Fitting a Helical Minibinder to a Cupredoxin-Like Domain

A tyrosine, set in a loop between a glutamate and a histidine, was the landmark of an otherwise largely acidic site on an EfeO-type cupredoxin-like domain-containing protein from a Hyphomicrobiales bacterium. A 71-residue minibinder was varied against this site. All structures were computed, and every binding outcome was a prediction from a modeled interface, not a measurement.

Target sequence: MPNVLIASLMTLLVSTGVASADEFALSIKDHHFEPAELQVPAGKEFTLTVTNEDATAEEFESDDFDAEKVIAGHQSVVIHMEPLDAGRYEFFGEYHEDSAKGALVAK

Starting binder: SEEARRRKLRAKLRLKQFLLRVDQFFLRLYQRLLARSGGPIAEYAREAIPRIRRAIERKRAGIAEIRRQLA

Predicted complex (target, then binder):
Amino acid sequence: MPNVLIASLMTLLVSTGVASADEFALSIKDHHFEPAELQVPAGKEFTLTVTNEDATAEEFESDDFDAEKVIAGHQSVVIHMEPLDAGRYEFFGEYHEDSAKGALVAK
Amino acid sequence: SEEARRRKLRAKLRLKQFLLRVDQFFLRLYQRLLARSGGPIAEYAREAIPRIRRAIERKRAGIAEIRRQLA
Repeated sequence: MPNVLIASLMTLLVSTGVASADEFALSIKDHHFEPAELQVPAGKEFTLTVTNEDATAEEFESDDFDAEKVIAGHQSVVIHMEPLDAGRYEFFGEYHEDSAKGALVAK
Repeated sequence: SEEARRRKLRAKLRLKQFLLRVDQFFLRLYQRLLARSGGPIAEYAREAIPRIRRAIERKRAGIAEIRRQLA
């Protein structure tokens, strides 16, 4: 009867982080951000993972939250975001500024 | 404080200067691809070159502005 060992095995040691409510993601595909608008928490730190699904490099940039990151094709960057006041914060892809546009909406 | 503001501006300047060199690397890469390739690779390079040139221009303007603020 393996009942006692099953209960012990049910104790999760999976670290926090990946499933945290403070982790957010964007993708770049066909030189467009997906999603183009992303809701994030106001007033608290969070992480933002930006994944470039295109084969060519892009530069994730925002003047509104001082970000400027080159992302090679098929790679990701993780950005550690300081708290934002509630509001709308624009970003763009500098190599495709006419199509790669979006915003963080802090609420 | 004024000293903290200037430290942030100098860090921003160094980052933009580095990223300008990255843009210049990609410009040279795409120019070589255009010269040595055909088909879809050459077509992509042909379209990428003006985009990278605009990025370089914007970074040069940003660097100049930061230098004015530090002067």

Two binder helices met the target. Helix 1 placed K12 and K16 against the target's strand residues D66 and E68, while helix 2 presented R51, R54, R58 and K59 to acids in and near the loop bearing the tyrosine, Y95. Each step made substitutions in the best binder so far, called the reference, and was compared with it.

With Y44F/R54K, predicted affinity stayed about where it was. On helix 2, F44 still packed against target T56 without the tyrosine's hydrogen bond, and K54 preserved the salt bridge to target E97. Binder F26 slipped off target Y95. Neither the hydroxyl nor the arginine appeared essential, and the starting design remained the reference.

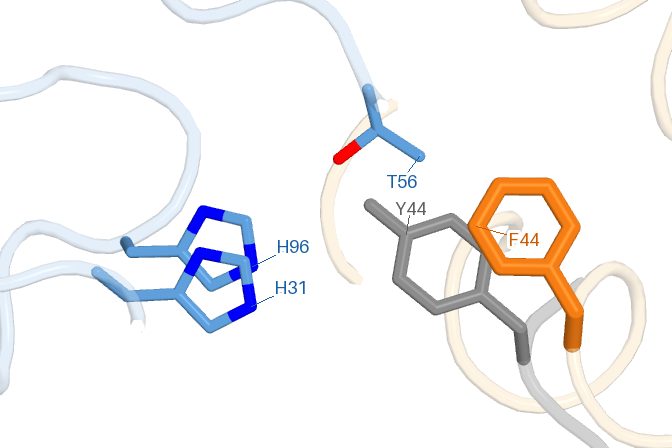
Y44F near target H31, T56 and H96, with the old side chain gray, the new one orange and target residues blue. The close-ups each come from a single predicted structure, whose polar contacts are dashed; the description keeps to bonds found in a majority of the models.

Introducing L19A/A55D brought a decline in predicted binding. L19 on helix 1 had rested on target E68, and binder A55 on helix 2 against target E94 and Y95. The variant could not be placed reliably, but alanine offered less packing surface, and aspartate probably brought a negative charge too near E94.

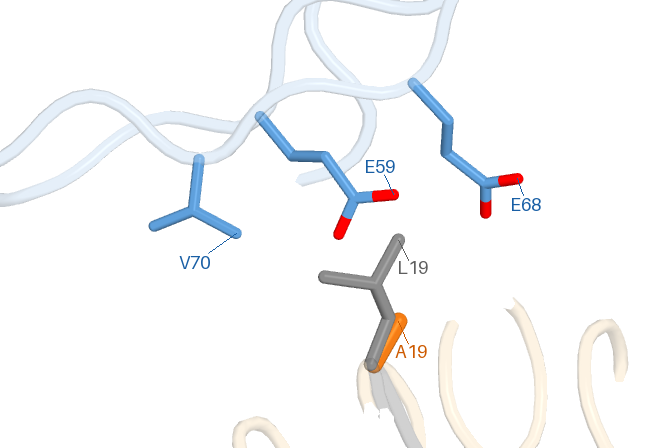
L19A, overlaid on the reference pose, near target E59, E68 and V70.

Calculations indicated that V22R/F26E strongly disfavored complex formation. On helix 1, V22 had grazed target V70 and Y95, while F26 had packed against target A57 and Y95. No dependable pose emerged; two charged side chains presumably suited this small nonpolar patch poorly.

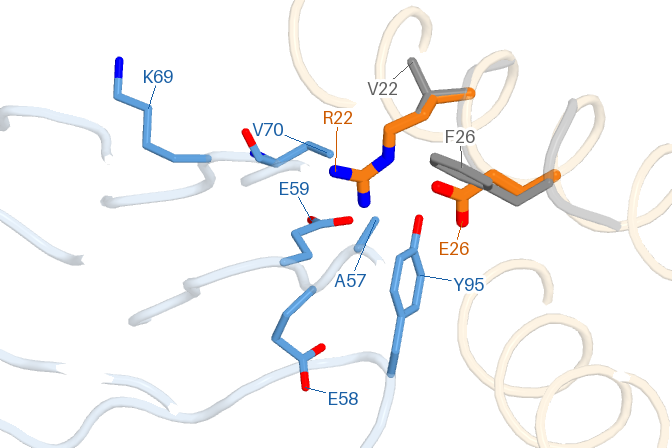
V22R/F26E, overlaid on the reference pose, near target A57, V70 and Y95.

With R51W/K59Y, predicted affinity fell sharply, and the binding geometry became uncertain. R51 had lain against target Y95 and H96 while pairing with D98, and K59 had bridged target E59 and E94. Aromatic rings could supply packing but no positive charge, a likely handicap among these acids.

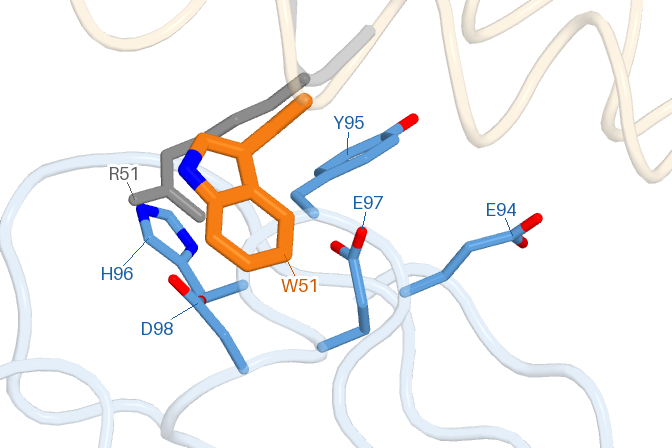
R51W, overlaid on the reference pose, beside the target loop from E94 to D98.

The next step, K16T/R51Q, produced a large decline in modeled binding and no trustworthy pose. It removed a cation from each helix, the partners of target E68 and D98. Threonine and glutamine could form hydrogen bonds, but neither could replace a salt bridge.

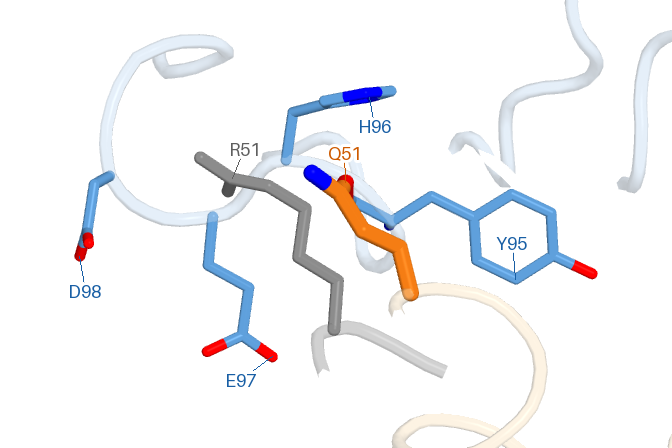
R51Q beside target Y95, H96, E97 and D98.

By calculation, K12R/R54L disfavored the complex, leaving its arrangement unresolved. K12 had paired with target D66, and R54 with target E97. Arginine retained the first charge, whereas leucine erased the second, which lysine had earlier preserved. That loss was a plausible cause, though an effect of R12 could not be excluded.

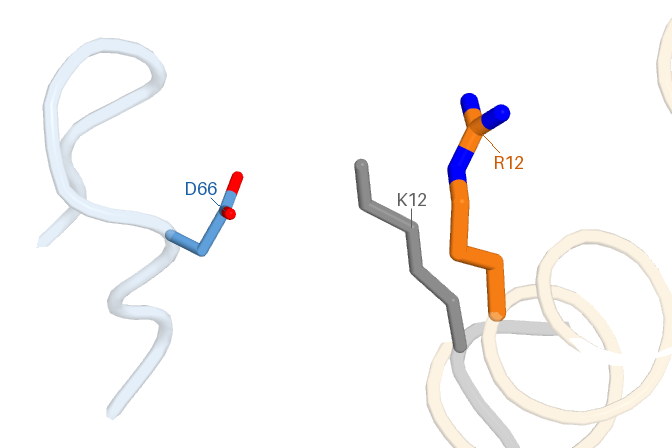
K12R beside target D66.

With L15M/K16N, expected affinity dropped steeply, and no reliable pose was found. Both helix 1 positions had faced target E68, L15 only glancingly and K16 through a salt bridge. This second neutral replacement of K16 suggested that its charge mattered, although neither had been tested alone.

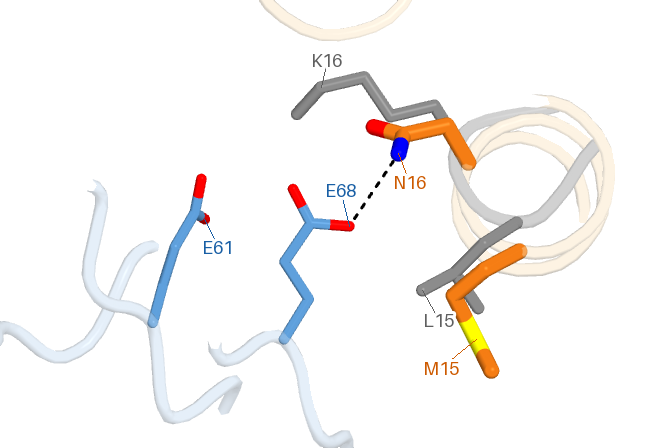
L15M/K16N near target E61 and E68.

Introducing L19K/Y30T gave a large decline in predicted binding. L19 had packed on target E68, and Y30, farther along helix 1, had brushed target T56. A lysine near a glutamate might have seemed attractive, but the pair sacrificed a branched hydrophobic group and an aromatic ring. Without a settled pose, the cause remained open.

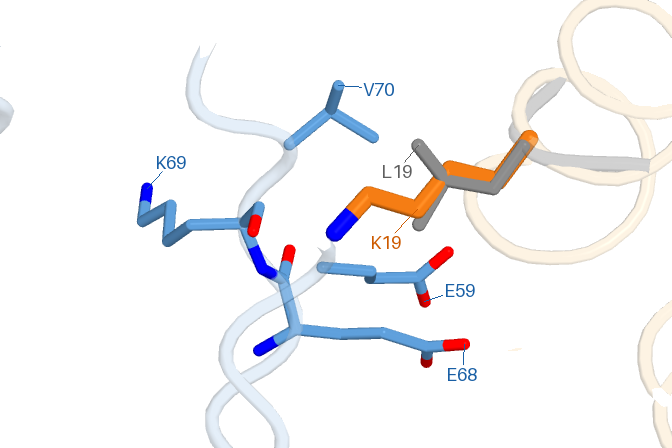
L19K, overlaid on the reference pose, near target E59, E68 and V70.

The calculations found F26E/Y44F highly unfavorable to association, with no convincing pose. Because Y44F had been tolerated in the first step, suspicion fell on F26E. It exchanged the ring lying on target A57 and Y95 for a carboxylate, probably costly to bury beside an acidic surface.

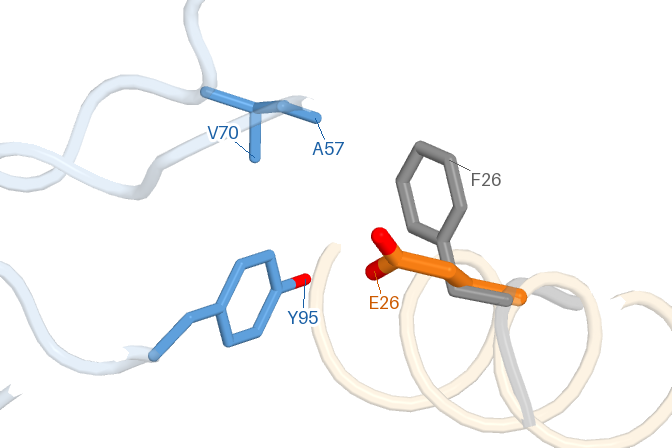
F26E, overlaid on the reference pose, near target A57, V70 and Y95.

With K12R/R51A, predicted affinity fell and the pose was again uncertain. Position 12 stayed positive opposite target D66, but alanine could reproduce neither R51's packing on target Y95 and H96 nor its bridge to D98. As both K12R variants also lost an arginine elsewhere, the effect of K12R itself stayed unknown.

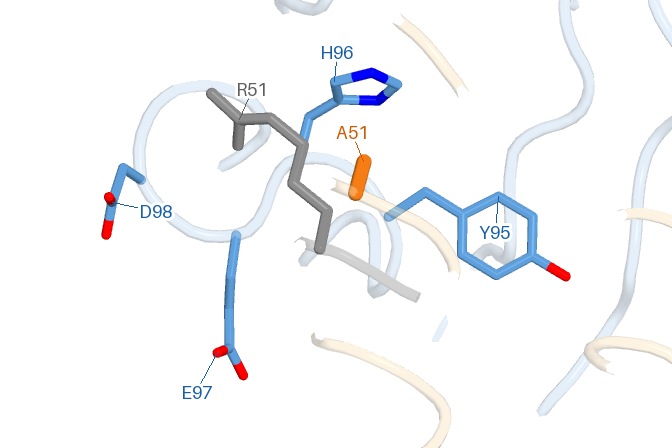
R51A beside target Y95, H96, E97 and D98.

Introducing L19V/D23I brought a large improvement in predicted binding. On helix 1, D23 had hydrogen-bonded to target Y95 but sat close to the like charges of target E59 and E94. I23 kept the packing on Y95 without that charge, and V19 still touched target E68. Binder V22 now packed on target V70, and F26 on V70 and A72, although F26 left Y95, Y44 left T56 and binder A55 left E94. Relief of repulsion likely outweighed the lost hydrogen bond, but valine's share was not separable. This variant became the reference.

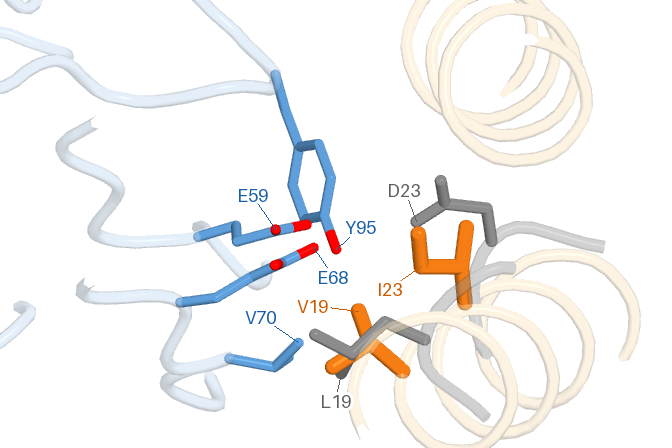
L19V/D23I near target E59, E68, V70 and Y95.

Calculations indicated that V22Q/Y44A favored complex formation. Q22 packed on target V70 as valine had, showing that a neutral polar side chain could fit there. Y44 had come to rest on target A55, whereas A44 only skimmed target A55 and T56. The contacts did not explain the gain. Both substitutions were carried forward.

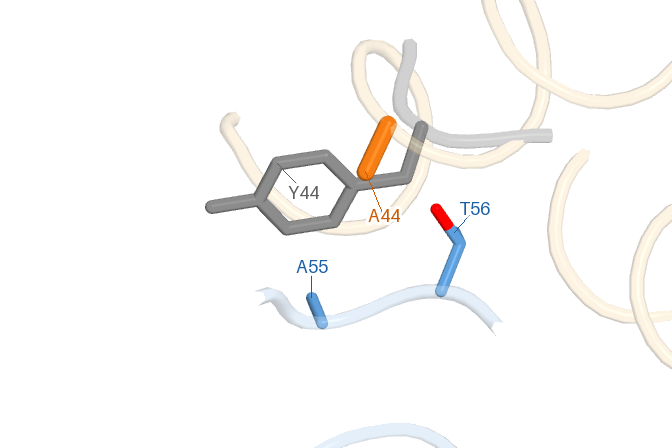
Y44A near target A55 and T56.

With L15T/Q31E, modeled affinity rose. T15 packed against target E68, which leucine had only grazed, and binder V19 gained contact with target V70. Position 31 on helix 1 made no lasting target contact before or after. A smaller residue at 15 may have let the helix settle closer, though an indirect effect of E31 was possible. The pair joined the reference.

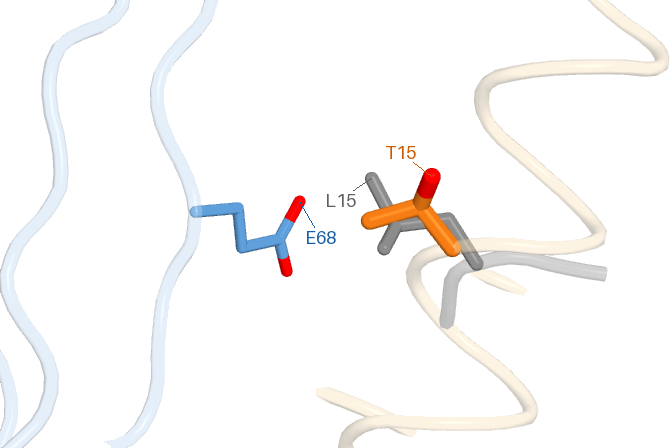
L15T beside target E68.

Introducing A55M/R58F caused a steep decline in predicted binding, with no secure pose. Binder A55 had fitted against target Y95, and R58 had bridged target E94 and E97 while hydrogen-bonding to the E94 backbone. Phenylalanine could make none of those polar bonds, and methionine may have crowded the tyrosine.

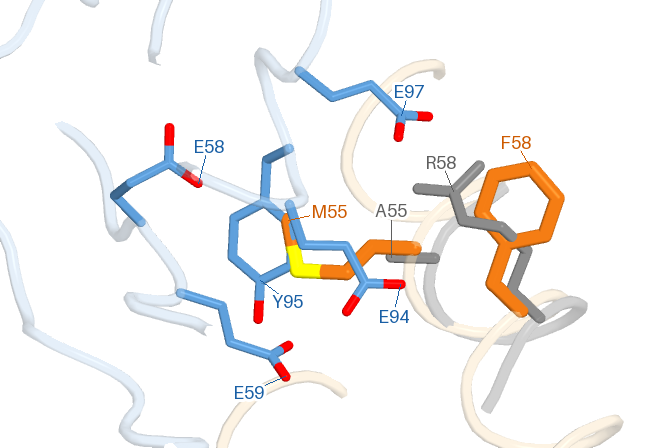
A55M/R58F, overlaid on the reference pose, near target E94, Y95 and E97.

In the calculations, A45F/K59A strongly disfavored the complex, which could not be modeled with confidence. Binder K59 had by now been pairing with target E59, E61 and E68, so alanine probably left that cluster uncompensated. On helix 2, A45 had lain just within reach of target T56, where a ring might also have clashed.

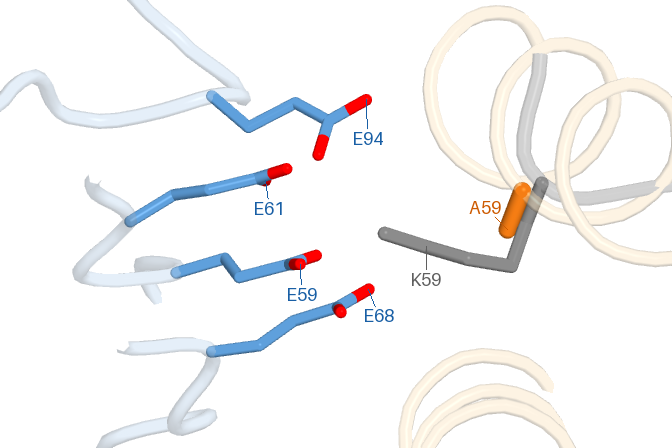
K59A, overlaid on the reference pose, near target E59, E61, E68 and E94.

With K8R/R51Y, predicted affinity fell sharply. On helix 1, R8 scarcely reached target D66, with which K8 had formed a salt bridge. Y51 retained packing on target H96 but lost arginine's bridge to D98, its packing on Y95 and its hydrogen bond to the Y95 backbone. Binder E47 also stopped packing on H96. Keeping a charge had evidently not guaranteed keeping a contact at position 8.

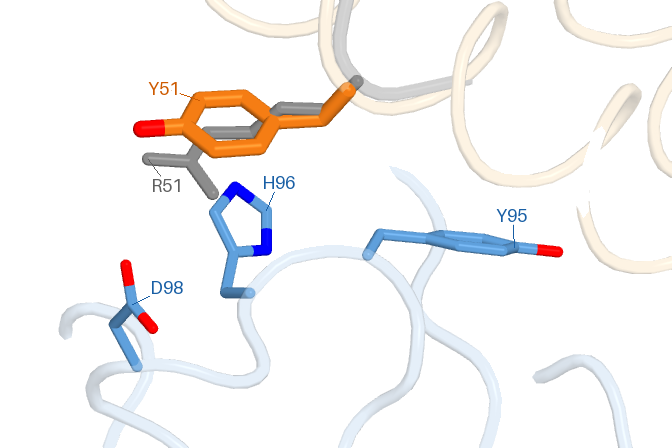
R51Y beside target Y95, H96 and D98.

The substitutions Y30N/A44S gave a large decline in computed binding. Y30 had by now packed on target T56 and hydrogen-bonded to the backbone of A57; the shorter asparagine held neither contact. S44 remained marginal, while binder E47 and I52 lost their packing on target H96 and Y95. Loss of the tyrosine seemed the likelier cause.

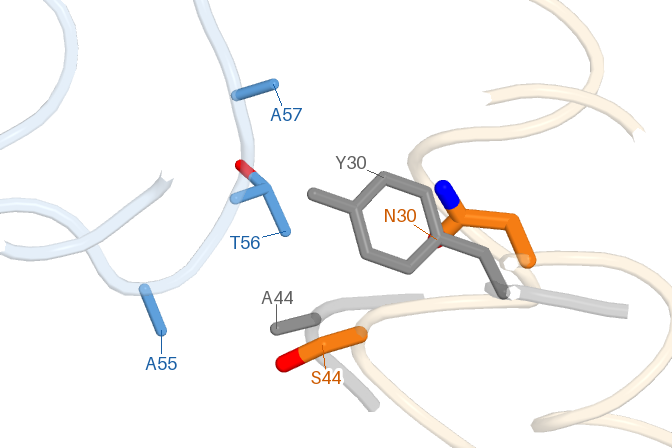
Y30N/A44S near target A55, T56 and A57.

Calculations indicated that A44L/A48L strongly disfavored complex formation. Both helix 2 leucines packed on target T56, previously in firm contact with A48 but hardly with A44, and L48 also reached Y95. Yet on helix 1, T15 lost target E68, V19 shifted from V70 to E68, and I23 lost Y95. The added bulk apparently displaced the other helix.

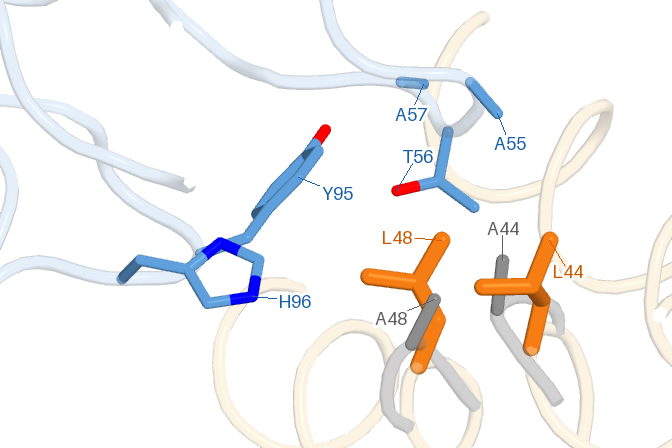
A44L/A48L near target T56, A57, Y95 and H96.

The best design thus combined L15T/L19V/V22Q/D23I/Q31E/Y44A. It was predicted to bind far better than the starting design, with a confidently modeled interface.

Final binder: SEEARRRKLRAKLRTKQFVLRQIQFFLRLYERLLARSGGPIAEAAREAIPRIRRAIERKRAGIAEIRRQLA

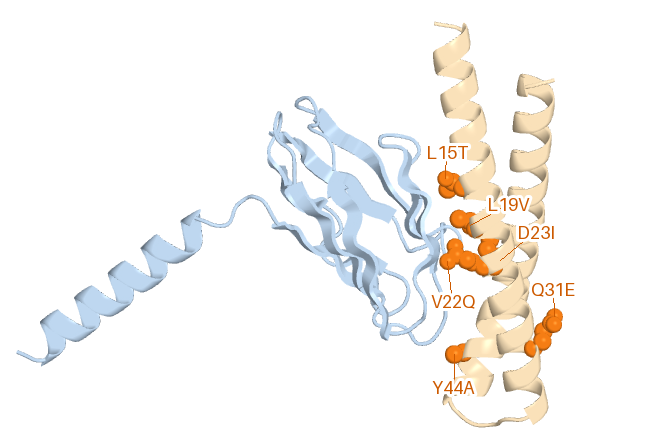
The final complex, with the target pale blue, the binder pale orange and side chains differing from the start as orange spheres.

The predictions favored a nonpolar center bordered by positive charge, although paired substitutions left individual contributions inferred. At the center, binder I23, I52 and A55 packed on target Y95, and F26 covered target A57, V70 and A72. Modest, uncharged side chains at binder positions 15, 19 and 22 suited target E68 and V70. Beside target T56, the models preferred Y30, with its backbone hydrogen bond to A57, and alanines at 44, 45 and 48.

Around this center, they favored binder K8 and K12 for target D66, K16 for E68, K59 for the cluster of E59, E61 and E68, and R58 for E94 and E97. Arginine at 51 combined packing, hydrogen bonding and a bridge to target D98, and every variant replacing it was predicted to bind less well. The changes to avoid, by these predictions, were neutralizing those cations, placing acids at binder positions 23, 26 or 55, shortening Y30, and adding bulk where helix 2 lay close to the target.